Target, a bacterial type II toxin-antitoxin system toxin of the PemK/MazF family: MITFNKGDVILIPFPFTDLSATKQRPAVIISSDQFNNNHKDIIVMAITSQVPSQIPEDEYLLSSADMKTSGLPRKSVIKLGKVVTMNQSLIIKKLGKIPNNTVTSILNQFNVSIVRHQPVP

Starting design, a 90-residue minibinder: MKKFKLDVVVMIPKEEENLSLSSIIKRAAKAVLKALLLSVNPKNKKKGKFAKRKAKKLYKAIIKNAGKKYKDTKDGFVMVLVSISLVKKN

Predicted structure:
């Protein structure tokens, strides 16, 4: 069985807009290696090259150092509000990897963002 | 801010037995809960307890208020989108 690791940048089928077709989108694996090795499912966050002029708190800008090993062709952000749980068999391919400390930073920012908000009544 | 929009996608092989809407929404909520808890330092018990309480509130909100979109694909899997909106505390 091929396994994928925390911090891997992967290509997945992902419709965000009209659900009319699947498009291949990059994503980063945030679930731990122990979780990934013991489950069919993984947890990932979507990546986009649509980088805004000011980075909102629900996005994480990948640094130049992060990008070097990521396999991403363009400056990109992690969408902290776009979480996917998916069967590993649905992964199209691995593009690269971002550093483990960057994944830790992403998860910290996700936690802080969620804690600062509450569900709409 | 503003709203924080949380979109959770569950991608499920068509062969899976637990394709009920309630089980899919629970899987989405569990994924968010797991993501929240992955950043908690086990040595900081106070922050961990607070994060768990927050995760439980979010889990319930996902169950209660999620907007849902569904797509059946020809590639042998389905996708379910579960969306909730969060507003910033003052």
């Amino acid at each position: 069985m091929i396994t994928f690791n925390k911090g891997d940048v992967i290509l997945i089928p992902f419709p965000f807009t009209d659900l009319s077709a699947t498009k291949q989108r990059p994503a980063v694996i945030i679930s731990s290696d122990q979780f990934n090795n013991n489950h069919k499912d993984i947890i990932v966050m979507a990546i986009t090259s649509q980088v805004p002029s000011q980075i909102p708190e629900d996005e994480y800008l990948l640094s130049s150092a992060d990008m070097k090993t990521s396999g991403l062709p363009r400056k990109s952000v992690i969408k902290l509000g776009k979480v996917v749980t998916m069967n590993q068999s649905l992964i199209i391919k691995k593009l690269g990897k971002i550093p483990n400390n960057t994944v830790t930073s992403i998860l910290n920012q996700f936690n802080v963002s969620i804690v600062r908000h509450q569900p709409v009544p | 801010m503003k709203k924080f929009k949380l979109d959770v996608v569950v991608m499920i092989p068509k062969e899976e037995e637990n394709l009920s809407l309630s089980s899919i929404i629970k899987r989405a909520a569990k994924a968010v809960l797991k993501a929240l808890l992955l950043s908690v330092n086990p040595k900081n018990k106070k922050k961990g307890k607070f994060a768990k309480r927050k995760a439980k509130k979010l889990y319930k909100a996902i169950i209660k208020n999620a907007g849902k979109k569904y797509k059946d694909t020809k590639d042998g899997f389905v996708m379910v989108l579960v969306s909730i909106s969060l507003v910033k505390k003052n």

The binder's first strand pairs with the target strand around V83 and T85, and its third runs along target Q118 to V120. Its two helices cover a largely hydrophobic face that includes target I43, L107, F110, I114 and V115, with the acidic D41 at one edge. All structures and outcomes here are computed, so the verdicts reflect predictions and not measured affinities.

Trial 1 is V8->L + L58->F + K71->M + K88->N. V8 grazes target V83, while L58, K71 and K88 rest on target I114, L19 and H117 respectively. The variant ranks worse than the start. L8 settles onto V83 and F58 adds target P119, but M71 loses its contact and N88 keeps only faint ones. Losing the two long lysines may outweigh the extra packing.

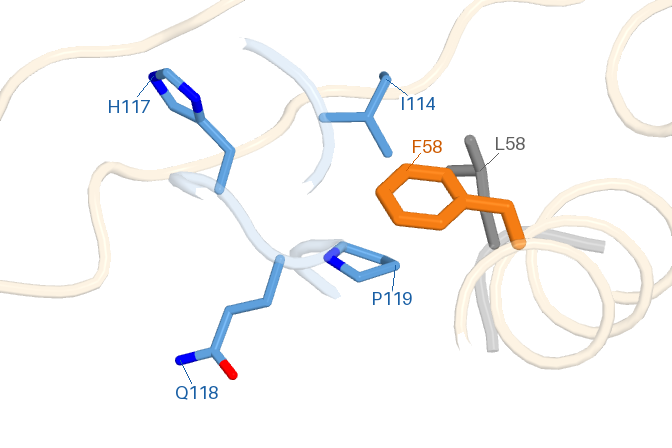
Binder L58->F beside target I114, H117, Q118 and P119, with the old side chain gray, the new one orange and target residues blue. Dashes in these pictures mark polar contacts in a single prediction; only those that persist from model to model count as bonds in the text.

Trial 2 combines V9->N + V10->Q + P13->Q + M79->V. V9 hydrogen-bonds through its backbone to target V83 and T85 and packs against F14 and V84. V10 touches target T85, binder P13 touches target N87, and M79 touches target P15. Predicted affinity falls sharply, and no reliable binding mode emerges. Three new amides along the pairing strand plausibly disrupt it, though none is tested alone.

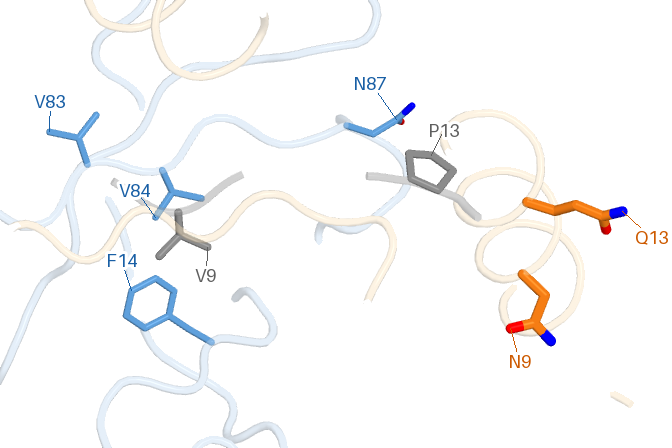
Binder V9->N and P13->Q, laid onto the earlier pose, near target F14, V83, V84 and N87.

Trial 3 makes L36->F + L38->I + F50->Y + L86->I. L36 lies against target F110 and I114, L38 against L107, F50 against V115, and L86 along H117 to P119. The set is predicted to be deleterious. F36 moves to target N111 and V115, I38 keeps L107, Y50 has no stable partner, and I86 trades Q118 for I114. Binder K54 also loses its hydrogen bond to the target H117 backbone, suggesting a poorer fit in this region.

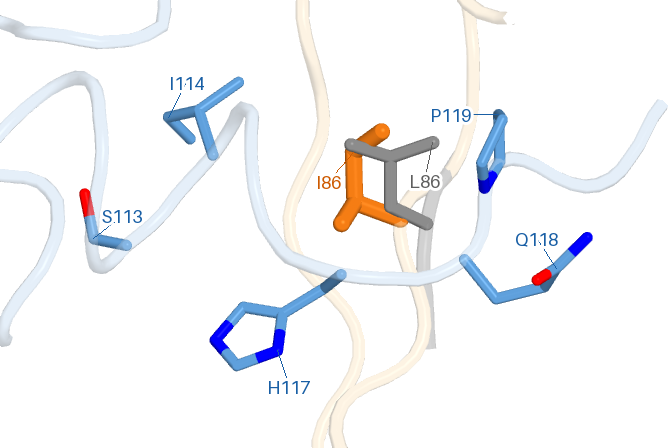
Binder L86->I with target S113, I114 and H117 to P119.

Trial 4 tests L86->V alone, at the leucine lining target H117 to P119. Predicted affinity falls. Valine reaches the same three residues, but the hydrogen bonds from binder K54 and K89 to the backbones of target H117 and R116 disappear. Leucine's longer reach may help hold this stretch in position.

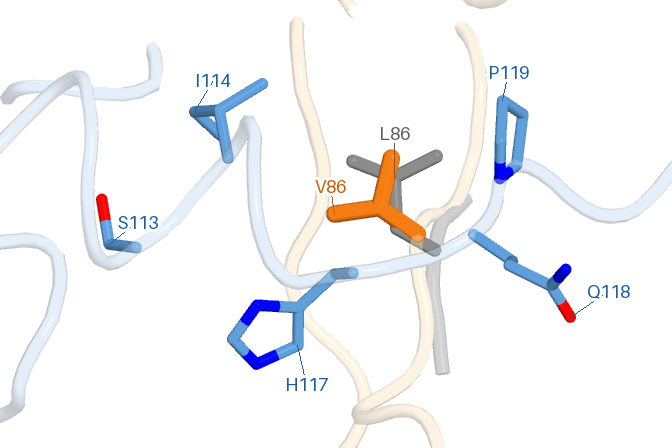
Binder L86->V with target S113, I114 and H117 to P119.

Trial 5 is L6->D, at a first-strand residue lying over target G81. It ranks far worse, and the complex cannot be modelled with confidence. Glycine lets a neighbor approach the backbone closely, and a carboxylate there would probably shed water without finding a compensating charge.

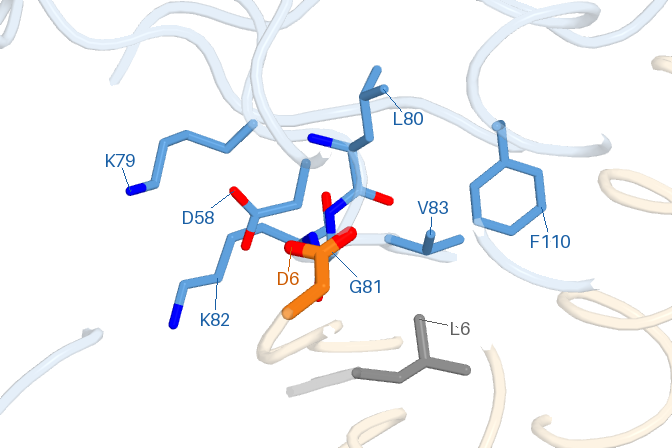
Binder L6->D, laid onto the earlier pose, near target D58, G81, V83 and F110.

Trial 6 brings D7->E + V9->T + L36->I + L86->V. D7 pairs with the backbone of target G81 and V83 and forms a salt bridge to K82. V9 continues the pairing, L36 covers target F110 and I114, and L86 lines H117 to P119. The combination is predicted to be neutral, so the start remains the running best. The strand pairing survives, but E7 loses the salt bridge and T9 leaves target F14. I36 exchanges I114 for V115, while V86 picks up I114. Since L86->V ranks worse alone, something here may offset it.

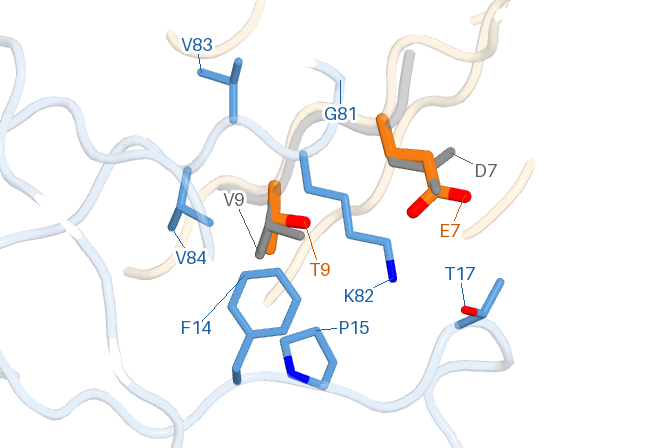
Binder V9->T and D7->E near target F14 and G81 to V84.

Trial 7, F4->M, changes a first-strand ring nestled among target D58, G81, F110, S113, I114 and H117. Predicted affinity holds about level, and F4 stays. Methionine keeps all of these except G81 and F110, so a flexible hydrophobic chain seems to fill the pocket adequately.

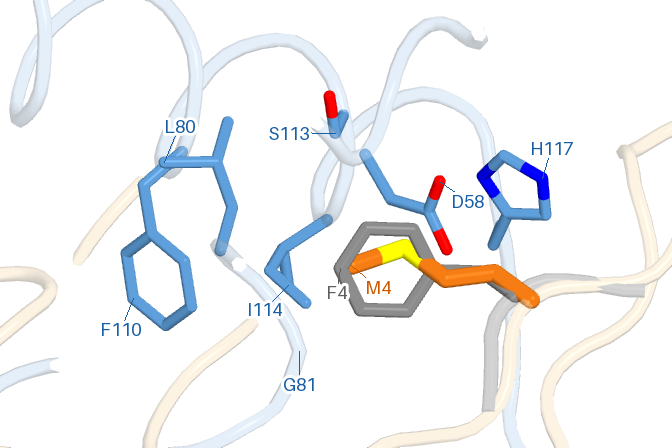
Binder F4->M among target D58, G81, F110, S113, I114 and H117.

Trial 8 isolates V9->T, where valine packs against target F14 and V84. This is predicted to boost binding and becomes the running best. Threonine retains V84 and the backbone bonds to V83 and T85, while the F14 contact and a bond between binder S85 and target V120 drop out. These contacts do not explain the gain. Threonine keeps valine's strand-favoring branched shape, and its hydroxyl might suit a partly exposed position.

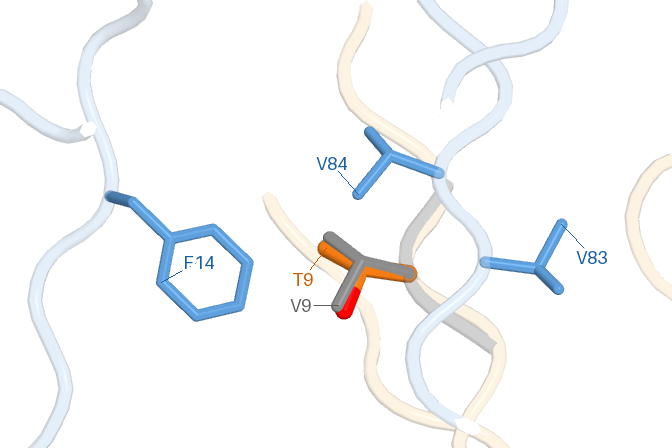
Binder V9->T beside target F14, V83 and V84.

Trial 9 returns to the pocket by target F110, I114 and H117 with F4->N. The result ranks worse than the running best. Asparagine hydrogen-bonds to target E57, H117 and the S113 backbone, but gives up G81, F110 and I114, and binder M1 and K54 lose their bonds to H117. Given that methionine is tolerated, the pocket appears to value hydrophobic bulk over polar contacts.

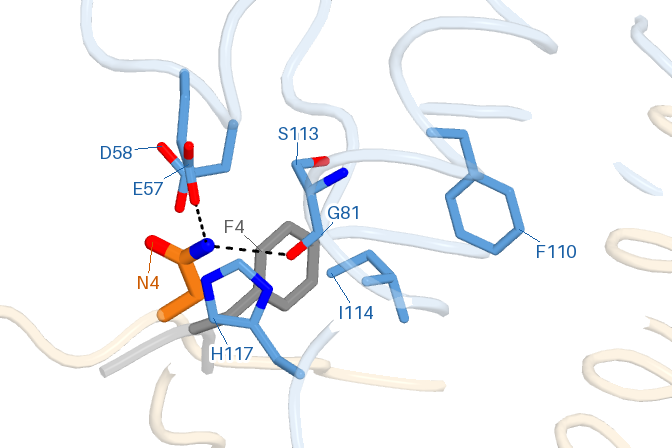
Binder F4->N with target E57, D58, F110, S113, I114 and H117.

Trial 10 is A31->R + A35->L + L36->I + A66->K. On the first helix, A31 touches target I43 and T85, A35 touches F110, and L36 contacts F110, N111 and I114. A66 sits in a loop with no lasting target contact. Predicted affinity rises, and all four mutations join T9 in the running best.

R31 keeps alanine's contacts, adds target F35 and takes over the salt bridge to D41 from binder R27. L35 spreads across target I30, M45, V83 and F110. I36 only brushes the surface, and K66 still has no partner. Filling the space above the two alanines is the likeliest explanation, though the credit cannot be divided.

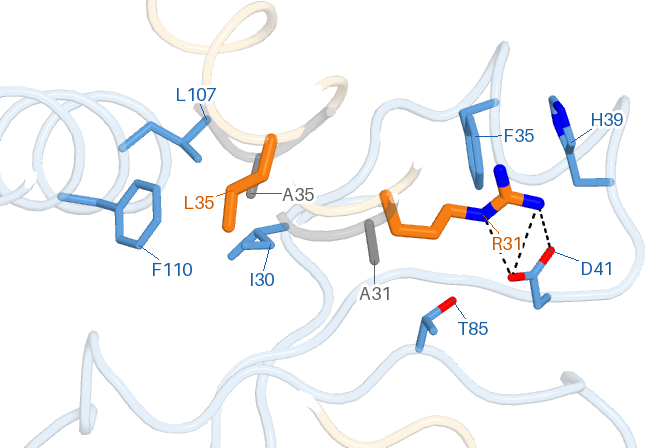
Binder A31->R and A35->L near target I30, F35, D41, T85 and F110.

Trial 11 tries R27->M + R31->K + I36->V + F77->I. R27 now only grazes target D41, R31 holds the salt bridge, I36 skims F110, N111 and I114, and F77 rests on target P13 and L90. Together they are predicted to diminish binding. Each replacement keeps essentially the same partners, so the contacts offer little explanation. Smaller side chains and one less positive charge near D41 could both matter.

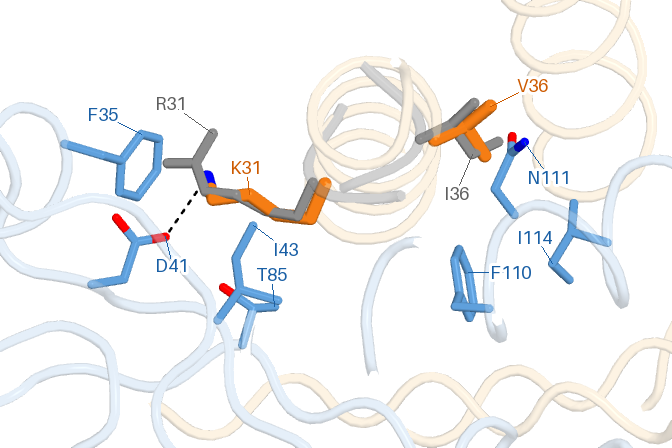
Binder R31->K and I36->V with target F35, D41, I43, T85, F110, N111 and I114.

Trial 12, S85->I, alters a third-strand residue whose backbone again bonds to target V120. The ranking hardly moves, and serine is kept. Isoleucine makes the same bond and adds no packing, as expected if the contact depends mainly on the backbone.

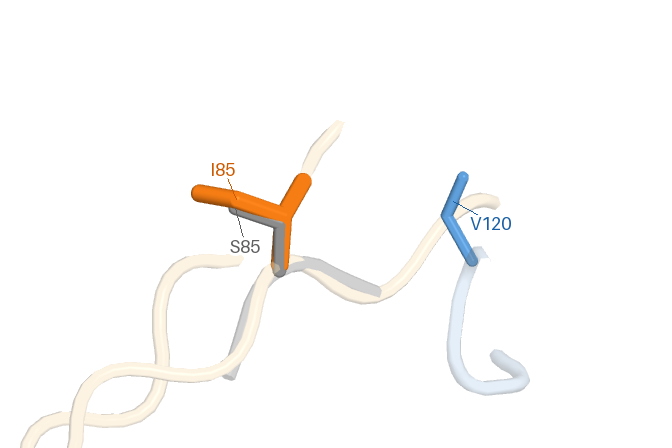
Binder S85->I beside target V120.

Trial 13 makes M1->Y + K3->Q + K71->Y + V87->L. M1 packs against target E57 and D58 and bonds to H117 through its backbone. K3 and K71 lightly touch target H117 and L19, while V87 pairs with Q118 and touches V120. Predicted affinity falls. Y71 now leans on L19, and Q3 and L87 keep the old contacts, but Y1 has none that persist. The detached N-terminus is a plausible cause.

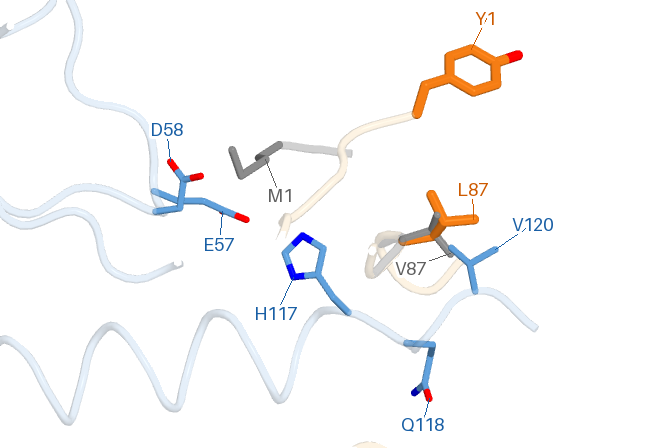
Binder V87->L and M1->Y near target E57, D58, H117, Q118 and V120.

Trial 14 is R27->E, reversing a charge just within reach of target D41. The mutation is predicted to be deleterious. E27 makes no steady contact, and binder M1, F4 and K34 each lose one. Even without its salt bridge, R27 may provide a favorable charge near D41, which methionine would remove and glutamate would turn into repulsion.

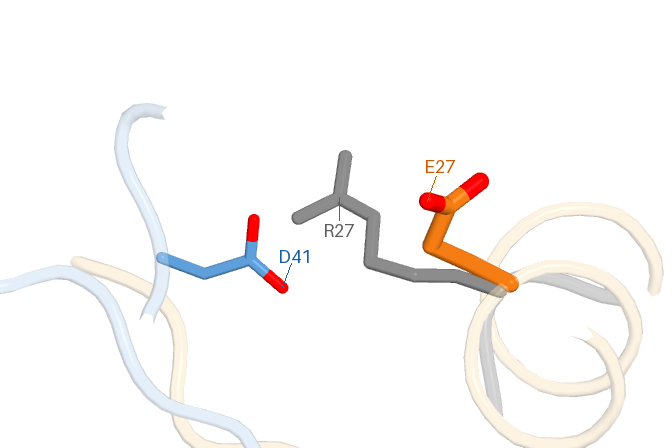
Binder R27->E near target D41.

Trial 15 combines F4->W + T9->N + L58->N + K88->M. F4 fills its pocket, and T9 pairs with the target strand while touching P15 and V84. L58 grazes target I114 and P119, and K88 grazes R116 and H117. This ranks far worse, and the binder shifts position. N9 still pairs, but W4 retains only I114 and H117, N58 and M88 lose touch, and binder M1 comes away. Tryptophan may be too large for the pocket, although the other mutations could contribute.

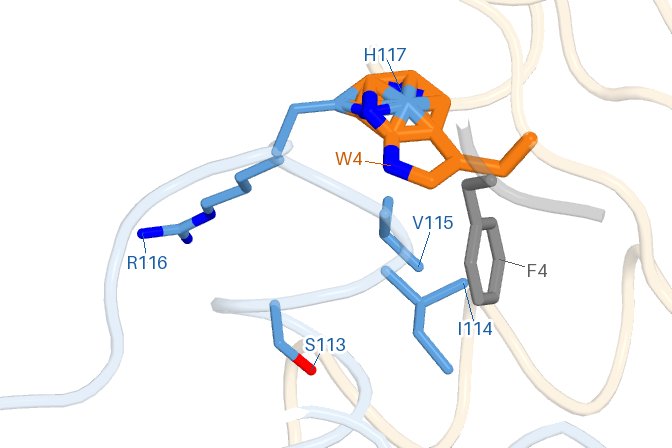
Binder F4->W near target S113 to H117, with the old binder laid onto the new pose.

Trial 16 is K2->P + K57->M + D72->E + L86->T. K2 brushes target H117, K57 rests on P119, D72 hydrogen-bonds to T22, and L86 lines H117 to P119. Predicted affinity drops steeply. P2 and T86 keep their neighbors, but M57 hardly reaches P119, E72 loses T22, and binder M1 detaches. Proline may redirect the N-terminus, and threonine may share valine's shortcoming at position 86.

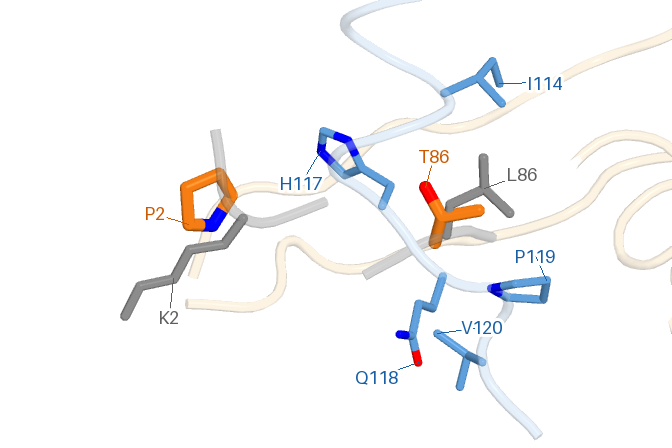
Binder L86->T and K2->P near target I114 and H117 to V120.

The overall best comes from trial 10. It carries V9->T + A31->R + A35->L + L36->I + A66->K and ranks far better than the start, with a confidently predicted interface.

Final design: MKKFKLDVTVMIPKEEENLSLSSIIKRAAKRVLKLILLSVNPKNKKKGKFAKRKAKKLYKAIIKNKGKKYKDTKDGFVMVLVSISLVKKN

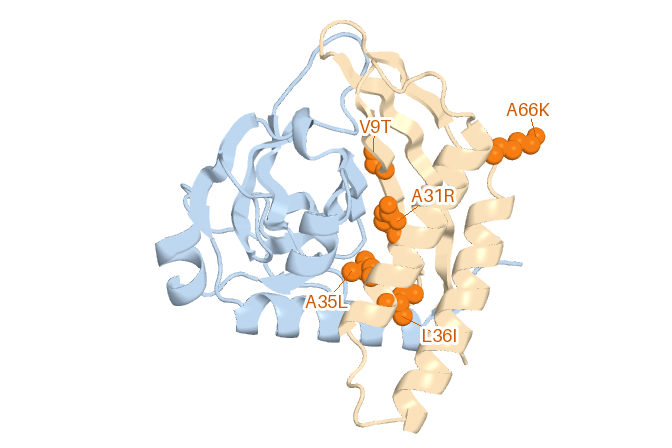
The final complex, with the target pale blue, the binder pale orange and side chains that differ from the start as orange spheres.

Against this target, the predictions favor strand pairing at two places: binder positions 7 to 11 along target G81 to N87, and positions 85 to 89 along target R116 to V120. They prefer threonine over valine at 9, phenylalanine or methionine at 4, and leucine at 6 and 86, while 85 accepts serine or isoleucine. On the first helix, the favored combination places leucine at 35 over the hydrophobic patch by target M45 and F110, with arginines at 27 and 31 near target D41.

The predictions argue against aspartate at 6, asparagine at 4, glutamate at 27 and valine on its own at 86. With less certainty, because the mutations come in groups, they also disfavor loading the first strand with amides, enlarging position 4 to tryptophan, and changes that pull binder M1 away from target E57, D58 and H117.